Target: a BadM/Rrf2 family transcriptional regulator from Campylobacterota, possibly a single domain of it.

Target sequence: MVGVSTKSLYGVAAMHALYNSPRNKLMQIKEIAAVTQISHGYLEQILSTLKKHGFVISVRGANGGYKLASDASKIIVLDVVEALEGELFTVSQNVGASVVLDSFWKDIQEKVRAVFNIKLSELDRAYATYFYEI

Starting nanobody, numbered sequentially along the chain: QVQLAETGGGLVQPGGARTLSCAASESIQSLDYMGWYRQAPGKPRELVAEITSNGQMEYGDSLKGRFTISRDNAANTVNLQMNNLAPEDTALYYCNAYQENAKESDYYWGQGTQVTVSS

Modelled complex:
Amino acid sequence: MVGVSTKSLYGVAAMHALYNSPRNKLMQIKEIAAVTQISHGYLEQILSTLKKHGFVISVRGANGGYKLASDASKIIVLDVVEALEGELFTVSQNVGASVVLDSFWKDIQEKVRAVFNIKLSELDRAYATYFYEI
Amino acid sequence: QVQLAETGGGLVQPGGARTLSCAASESIQSLDYMGWYRQAPGKPRELVAEITSNGQMEYGDSLKGRFTISRDNAANTVNLQMNNLAPEDTALYYCNAYQENAKESDYYWGQGTQVTVSS
Repeated sequence: MVGVSTKSLYGVAAMHALYNSPRNKLMQIKEIAAVTQISHGYLEQILSTLKKHGFVISVRGANGGYKLASDASKIIVLDVVEALEGELFTVSQNVGASVVLDSFWKDIQEKVRAVFNIKLSELDRAYATYFYEI
Repeated sequence: QVQLAETGGGLVQPGGARTLSCAASESIQSLDYMGWYRQAPGKPRELVAEITSNGQMEYGDSLKGRFTISRDNAANTVNLQMNNLAPEDTALYYCNAYQENAKESDYYWGQGTQVTVSS
């Protein structure tokens, strides 16, 4: 069973809020919280981790806030998720010492990871398009 | 547009030292901060160090004391002094910079310089 934690869901939500920031300006944590409905305390933890992995930049001070550290077309959702969770669908033991089964599980892992290989900039086009076709 | 160029990478023996340098195409005094990240193969990119225009510094977990970031305004570079290097420090080291701009996002990444610590 493949599961992403609440941390990953909120991390992607925070990244998406920054992508959609008006005029791509710094967002204060209270503004991100308002858009995402994530508590300030949890957002602080998530944003700190995202900064440590180079997905966001932070500016301190009264006029500070957060921005994406790269163009959204260069940010892969898989990379954000794995920075927060560790490598998805890791098989941690060799059952039966079988080359066939090792290859099978590695192939499955690659397929699961490929599902998340989506650019941050592509999310709105992929999903918001259904609202325009009524 | 700010261009960043990293130098100083290469092969180092364990316990060795090395200084990385990042040159900017504009005055580093106009940048709100500059810093270093690194990425080893198959691992996520991680913060090494950053320094703001007013000299405030932040380091990645467990790197403080071994690594020191500094600004050289005269040379227009941001430097990373790395000491007591170990095989786990093997990575591609990227310089980055941020410049506040009211019109658009102003963050910049260099191409990276490889540091390889032989075991």

All structures and binding outcomes here were predicted by a model, and none was measured.

## Trial 1

In the Y33→Q + E58→Q variant, predicted recognition of the target was intact. In CDR1, Y33 had packed against target I57, whereas Q33 hydrogen-bonded to the backbone of target S58 and touched V59. In CDR2, E58 traded its salt bridge with target K51 for a neutral hydrogen bond. Binder Y107 also reached I57, so the new contacts may have offset the old. The starting design remained the baseline.

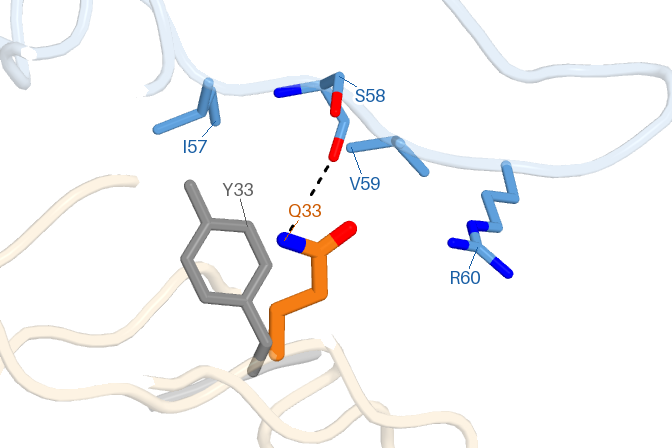
Y33→Q beside target I57, S58, V59 and R60, with the old side chain gray, the new one orange and target residues blue. These views use one predicted model apiece and draw its polar contacts as dashes; only those that persist from model to model count as bonds in the text.

## Trial 2

The computed binding call for Y33→L + S105→P was a gain. L33 only grazed target S58, giving up the tyrosine's packing on I57, and CDR3 position 105 had no steady contact as either residue. Binder Y107 gained packing against target K67. These contacts explained little, although proline restricts the backbone and may have steadied CDR3. Both substitutions entered the baseline.

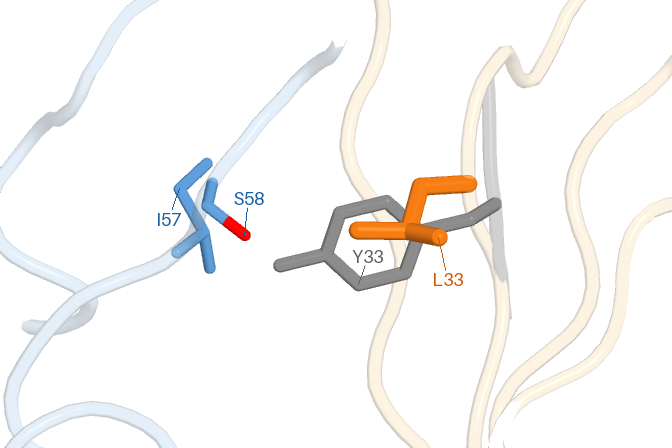
Y33→L beside target I57 and S58.

## Trial 3

In this model, E58→Q + D106→T appeared to leave the binder much worse at binding the target. The variant could not be placed with confidence. Both substitutions removed an acid paired with a target lysine: E58 with K51, and D106, in CDR3, with K67. Since Q58 had been tolerated in trial 1, the change at 106, or the combined loss of charge, seemed the likelier cause on this baseline. Neither was kept.

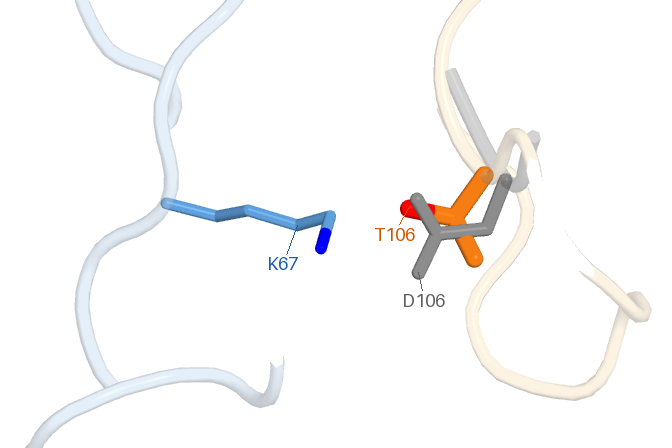
D106→T beside target K67.

## Trial 4

With L33→V + D106→P, predicted recognition was far poorer. No reliable complex emerged. L33 had made only marginal contact with target S58, while D106 had both packed against target K67 and paired with its charge. Proline could not supply that charge and may also have bent CDR3 unfavorably, though the valine's effect was not isolated. The baseline stood.

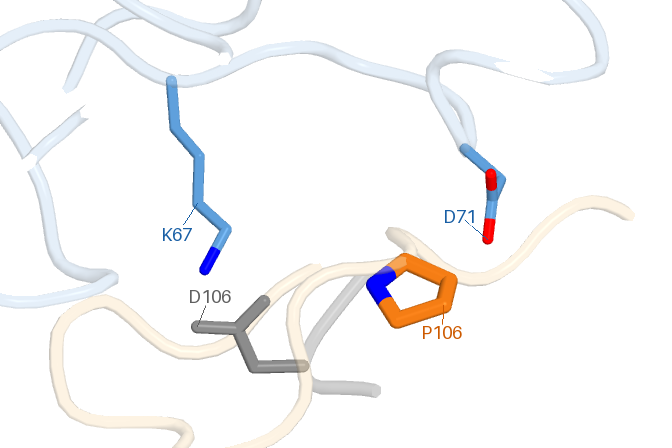
D106→P, laid onto the earlier design's pose, beside target K67 and D71.

## Trial 5

The predicted call for E100→F + D106→S was a large loss. The binding position became uncertain. E100, in CDR3, had no steady target contact to lose, but serine removed the D106 salt bridge to target K67. Trials 3 to 5 together suggested that this baseline relied on D106, although each carried a second substitution, here a bulky aromatic ring. The pair was dropped.

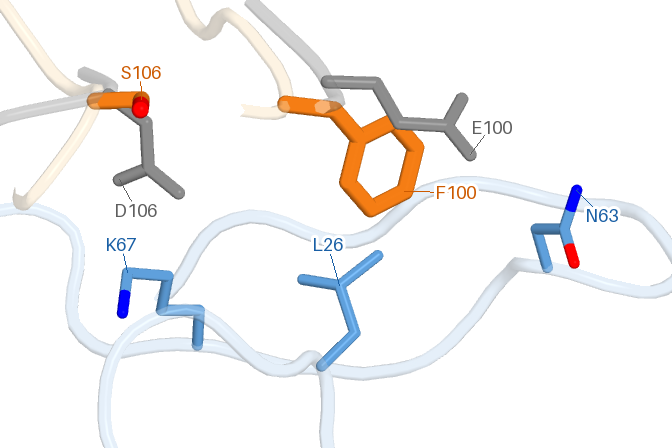
D106→S + E100→F with target L26, N63 and K67.

## Trial 6

E50→W + Y98→L appeared to leave the modelled binder far worse at binding. No dependable pose was found. E50, in CDR2, had formed a salt bridge with target K51, and Y98, in CDR3, had covered the hydrophobic patch of target L26, I57 and V59. Tryptophan added bulk without charge, and leucine lacked the ring's broad face. Either could have been responsible, and the baseline was unchanged.

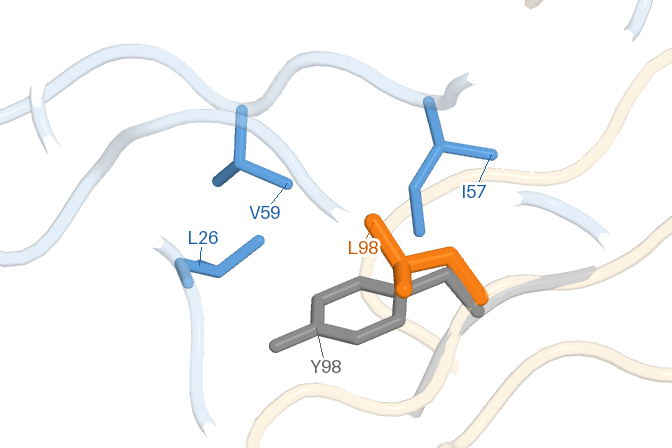
Y98→L, laid onto the earlier design's pose, with target L26, I57 and V59.

## Trial 7

In the T52→H + Y107→P variant, predicted recognition was better. In CDR2, H52 packed against target R60, where threonine had made no steady contact. In CDR3, Y107 had lain against target K67, A69 and S70 and hydrogen-bonded to the backbone of S70 and D71. P107 instead packed on I57 and A69, a nonpolar site suited to its compact ring.

Nearby, binder L33 reached target I57, and the P105 backbone hydrogen-bonded to target K67. D106 lost its packing on K67 but kept the salt bridge and gained a hydrogen bond to target N24. A reseated CDR3 and the added R60 contact could both have helped. This variant became the baseline.

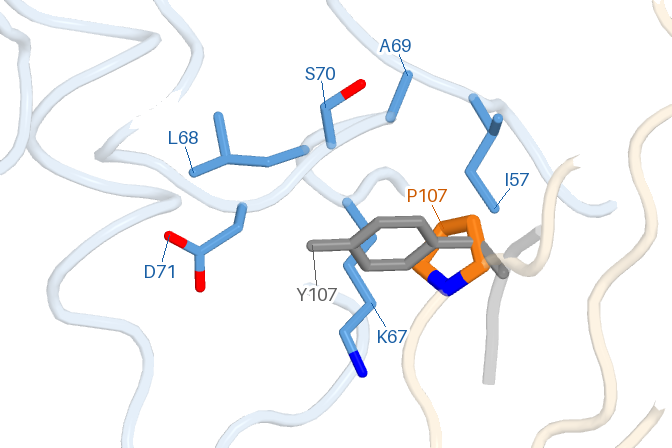
Y107→P with target I57, K67, L68, A69, S70 and D71.

## Trial 8

The computed call for D106→L + P107→S was a large loss. The model gave no trustworthy placement. Leucine could not reproduce the polar bonds from D106 to target N24 and K67, while serine was more flexible than P107 and less suited to packing on target I57 and A69. Their effects could not be separated, and both were discarded.

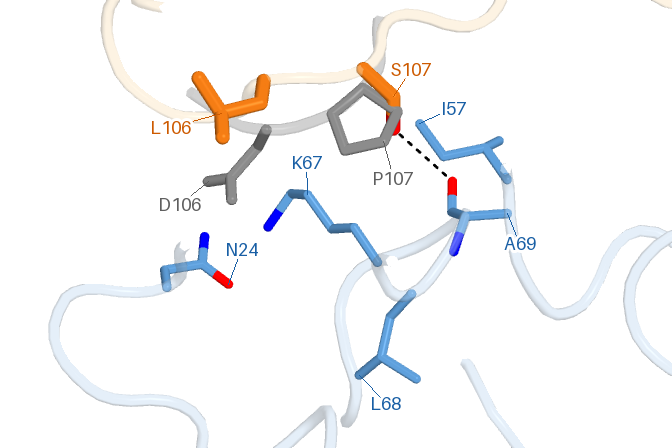
D106→L + P107→S with target N24, I57, K67, L68 and A69.

## Trial 9

In this model, Q56→W + E100→D appeared to leave the binder much worse at binding. In CDR2, W56 packed against target R60, which glutamine had only brushed. The shorter D100 lost the slight contact of E100 with target L26. Binder D106 also lost its salt bridge to target K67 and sat near the like-charged D71. A shift in CDR3 may have outweighed the new packing, but these contacts alone did not establish why the drop was so large. The baseline was retained.

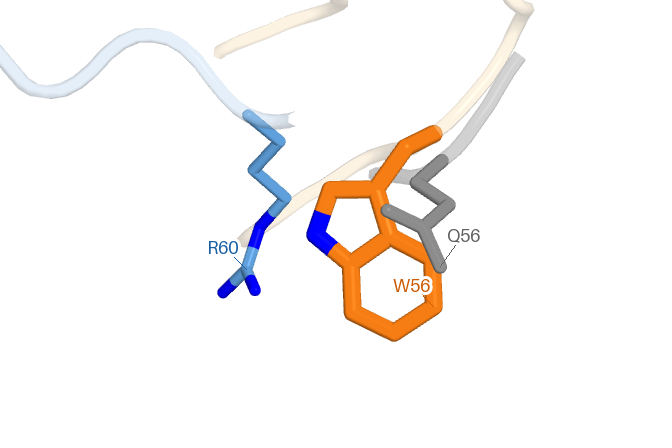
Q56→W beside target R60.

## Trial 10

With E100→K + P105→S, predicted recognition was far poorer. The complex was not confidently modelled. Lysine reversed the charge at a position that had just grazed target L26. Serine could in principle still make the backbone hydrogen bond from P105 to target K67, so lost rigidity or the added positive charge near this basic surface seemed more plausible explanations. Neither substitution was carried forward.

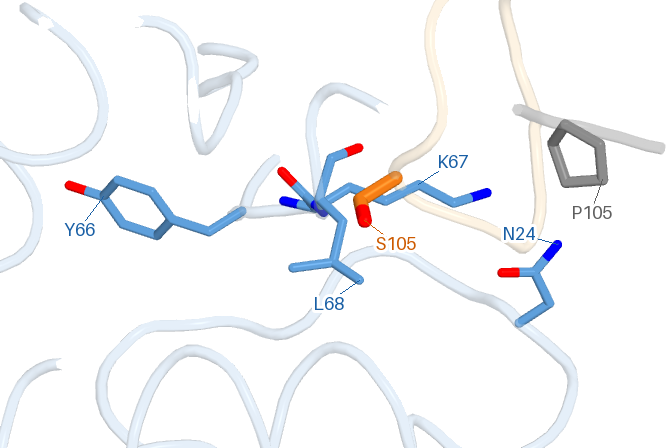
P105→S, laid onto the earlier design's pose, with target N24, Y66, K67 and L68.

## Trial 11

The predicted call for Q56→E + E58→Y was a loss. E56 formed a salt bridge with target R60, but binder E58 had already paired with both R60 and K51, and Y58 kept only a hydrogen bond to R60. Framework Y37 also lost its hydrogen bond to the target K51 backbone. Moving the acid thus seemed to serve R60 at the expense of K51. The baseline stayed in place.

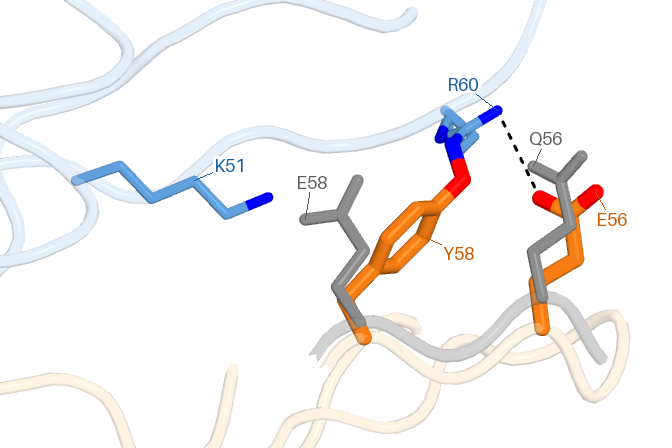
Q56→E + E58→Y with target K51 and R60.

## Trial 12

Y98→P + P107→D appeared to leave the modelled binder far worse at binding. No convincing pose remained. Y98 had spanned target L26, I57, V59 and K67, a surface too broad for proline. Aspartate put a charge where P107 had met nonpolar target I57 and A69. Both changes plausibly undermined the same hydrophobic region, and neither was adopted.

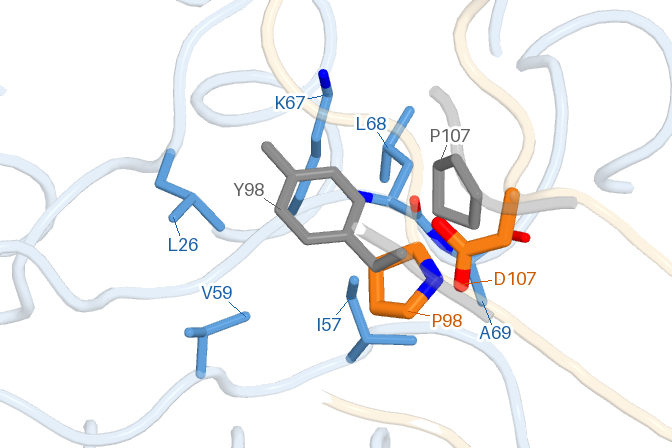
Y98→P + P107→D, laid onto the earlier design's pose, with target L26, I57, V59, K67, L68 and A69.

## Trial 13

In the L33→R + Y98→R variant, predicted recognition was far poorer. The binder had no well-defined position on the target. L33 and Y98 had both packed against target I57, with Y98 also covering L26, V59 and K67. Arginines probably suited this patch badly, being costly to bury and liable to repel the flanking target R60 and K67. The baseline was kept.

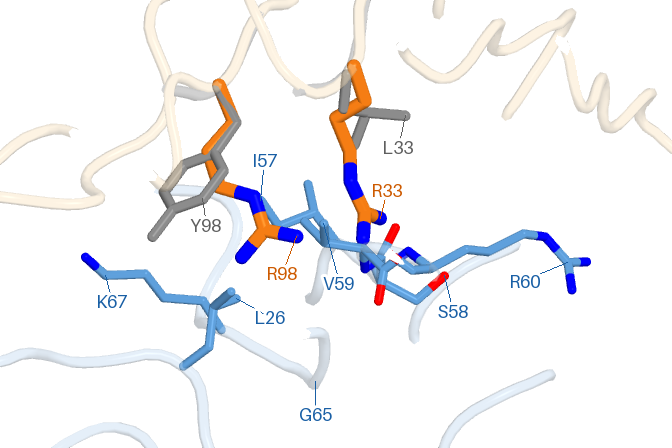
L33→R + Y98→R, laid onto the earlier design's pose, with target L26, I57, S58, V59, R60, G65 and K67.

## Trial 14

The computed call for L33→Y + E100→V was a large loss. No pose could be assigned reliably. Tyrosine at 33 had packed on target I57 in the starting design, but may have fitted less well once P107 shared that residue. Valine removed the acid that had brushed target L26. Every variant altering E100 had fared badly, always with a second substitution, and its light contact did not explain the pattern. This pair was set aside.

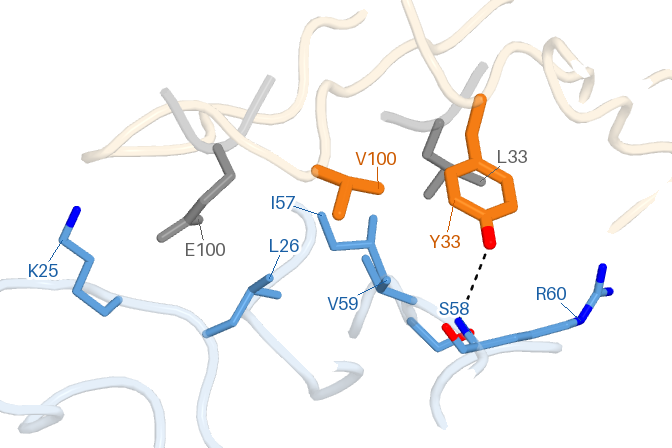
L33→Y + E100→V with target K25, L26, I57, S58, V59 and R60.

## Trial 15

In this model, N54→D + Q56→Y appeared to leave the binder better at binding the target. In CDR2, N54 had made no steady contact, whereas D54 formed a salt bridge with target R60. Y56 packed on the same arginine, which Q56 had barely reached. Binder E58 let go of R60 but kept K51.

An acid and an aromatic ring complement arginine's charge and flat end, and unlike in trial 11, K51 kept its partners. The ring alone could not be credited, since W56 had also packed there in the poorly scoring trial 9 variant. Both substitutions joined the baseline.

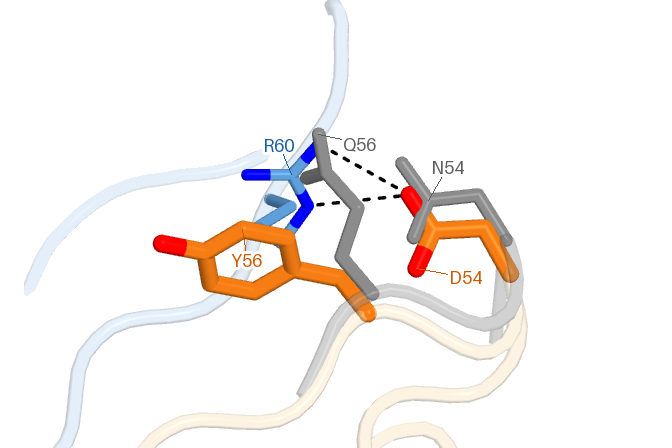
N54→D + Q56→Y beside target R60.

## Trial 16

With Y98→F + D106→T, predicted recognition was essentially intact. F98 preserved the packing on target L26, I57, V59 and K67, suggesting that the ring mattered more than the hydroxyl. In this baseline D106 no longer paired with target K67, instead hydrogen-bonding to N24 and lying against the like-charged D71. T106 gave up both interactions and packed on target S70. With no salt bridge to lose, threonine may have cost less than in trial 3. The baseline was unchanged.

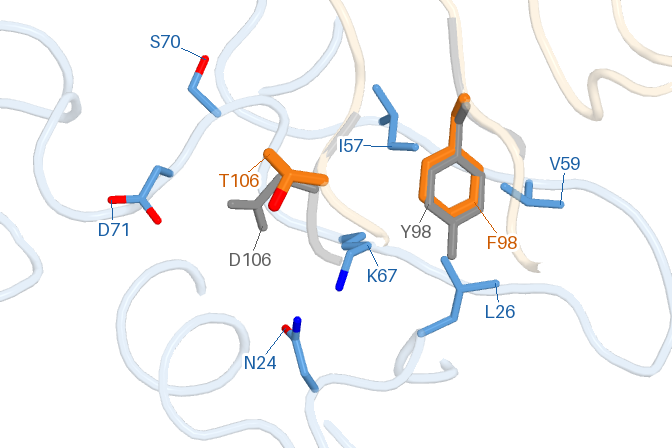
Y98→F + D106→T with target N24, L26, I57, V59, K67, S70 and D71.

## Final design and interface preferences

The best design came from trial 15 and carried Y33→L + T52→H + N54→D + Q56→Y + S105→P + Y107→P. It had a confidently modelled interface and was predicted to bind far better than the start.

Final sequence: QVQLAETGGGLVQPGGARTLSCAASESIQSLDLMGWYRQAPGKPRELVAEIHSDGYMEYGDSLKGRFTISRDNAANTVNLQMNNLAPEDTALYYCNAYQENAKEPDPYWGQGTQVTVSS

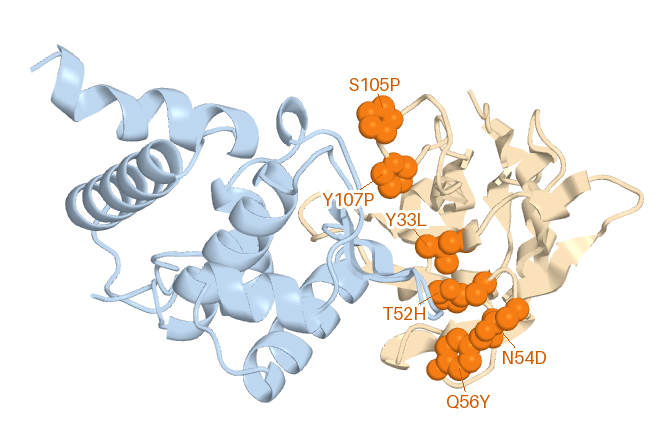
The whole final complex, with the target pale blue, the binder pale orange and side chains that differ from the start as orange spheres.

Although substitutions were only tried in pairs, the predictions favored nonpolar cover for the target patch around L26, I57, V59 and A69: an aromatic ring at binder 98, leucine at 33 and proline at 107. Proline at 105 accompanied a backbone bond to target K67. The target's basic residues favored acids, with binder E50 and E58 meeting K51, D61 meeting K52, and D54 meeting R60, against which H52 and Y56 also packed.

Framework residues, never varied, carried the rest. Binder Y37, P44, R45 and L47 held the target stretch from K51 to G54, and W109 hydrogen-bonded to the backbone of target A69.

The predictions argued against charges on the hydrophobic patch, losing the ring at 98, replacing either CDR3 proline, or leaving target K51 short of partners. E100 was safest left alone, for unclear reasons. Position 106 depended on context, favoring aspartate while it paired with target K67 and accepting threonine once that pairing was gone.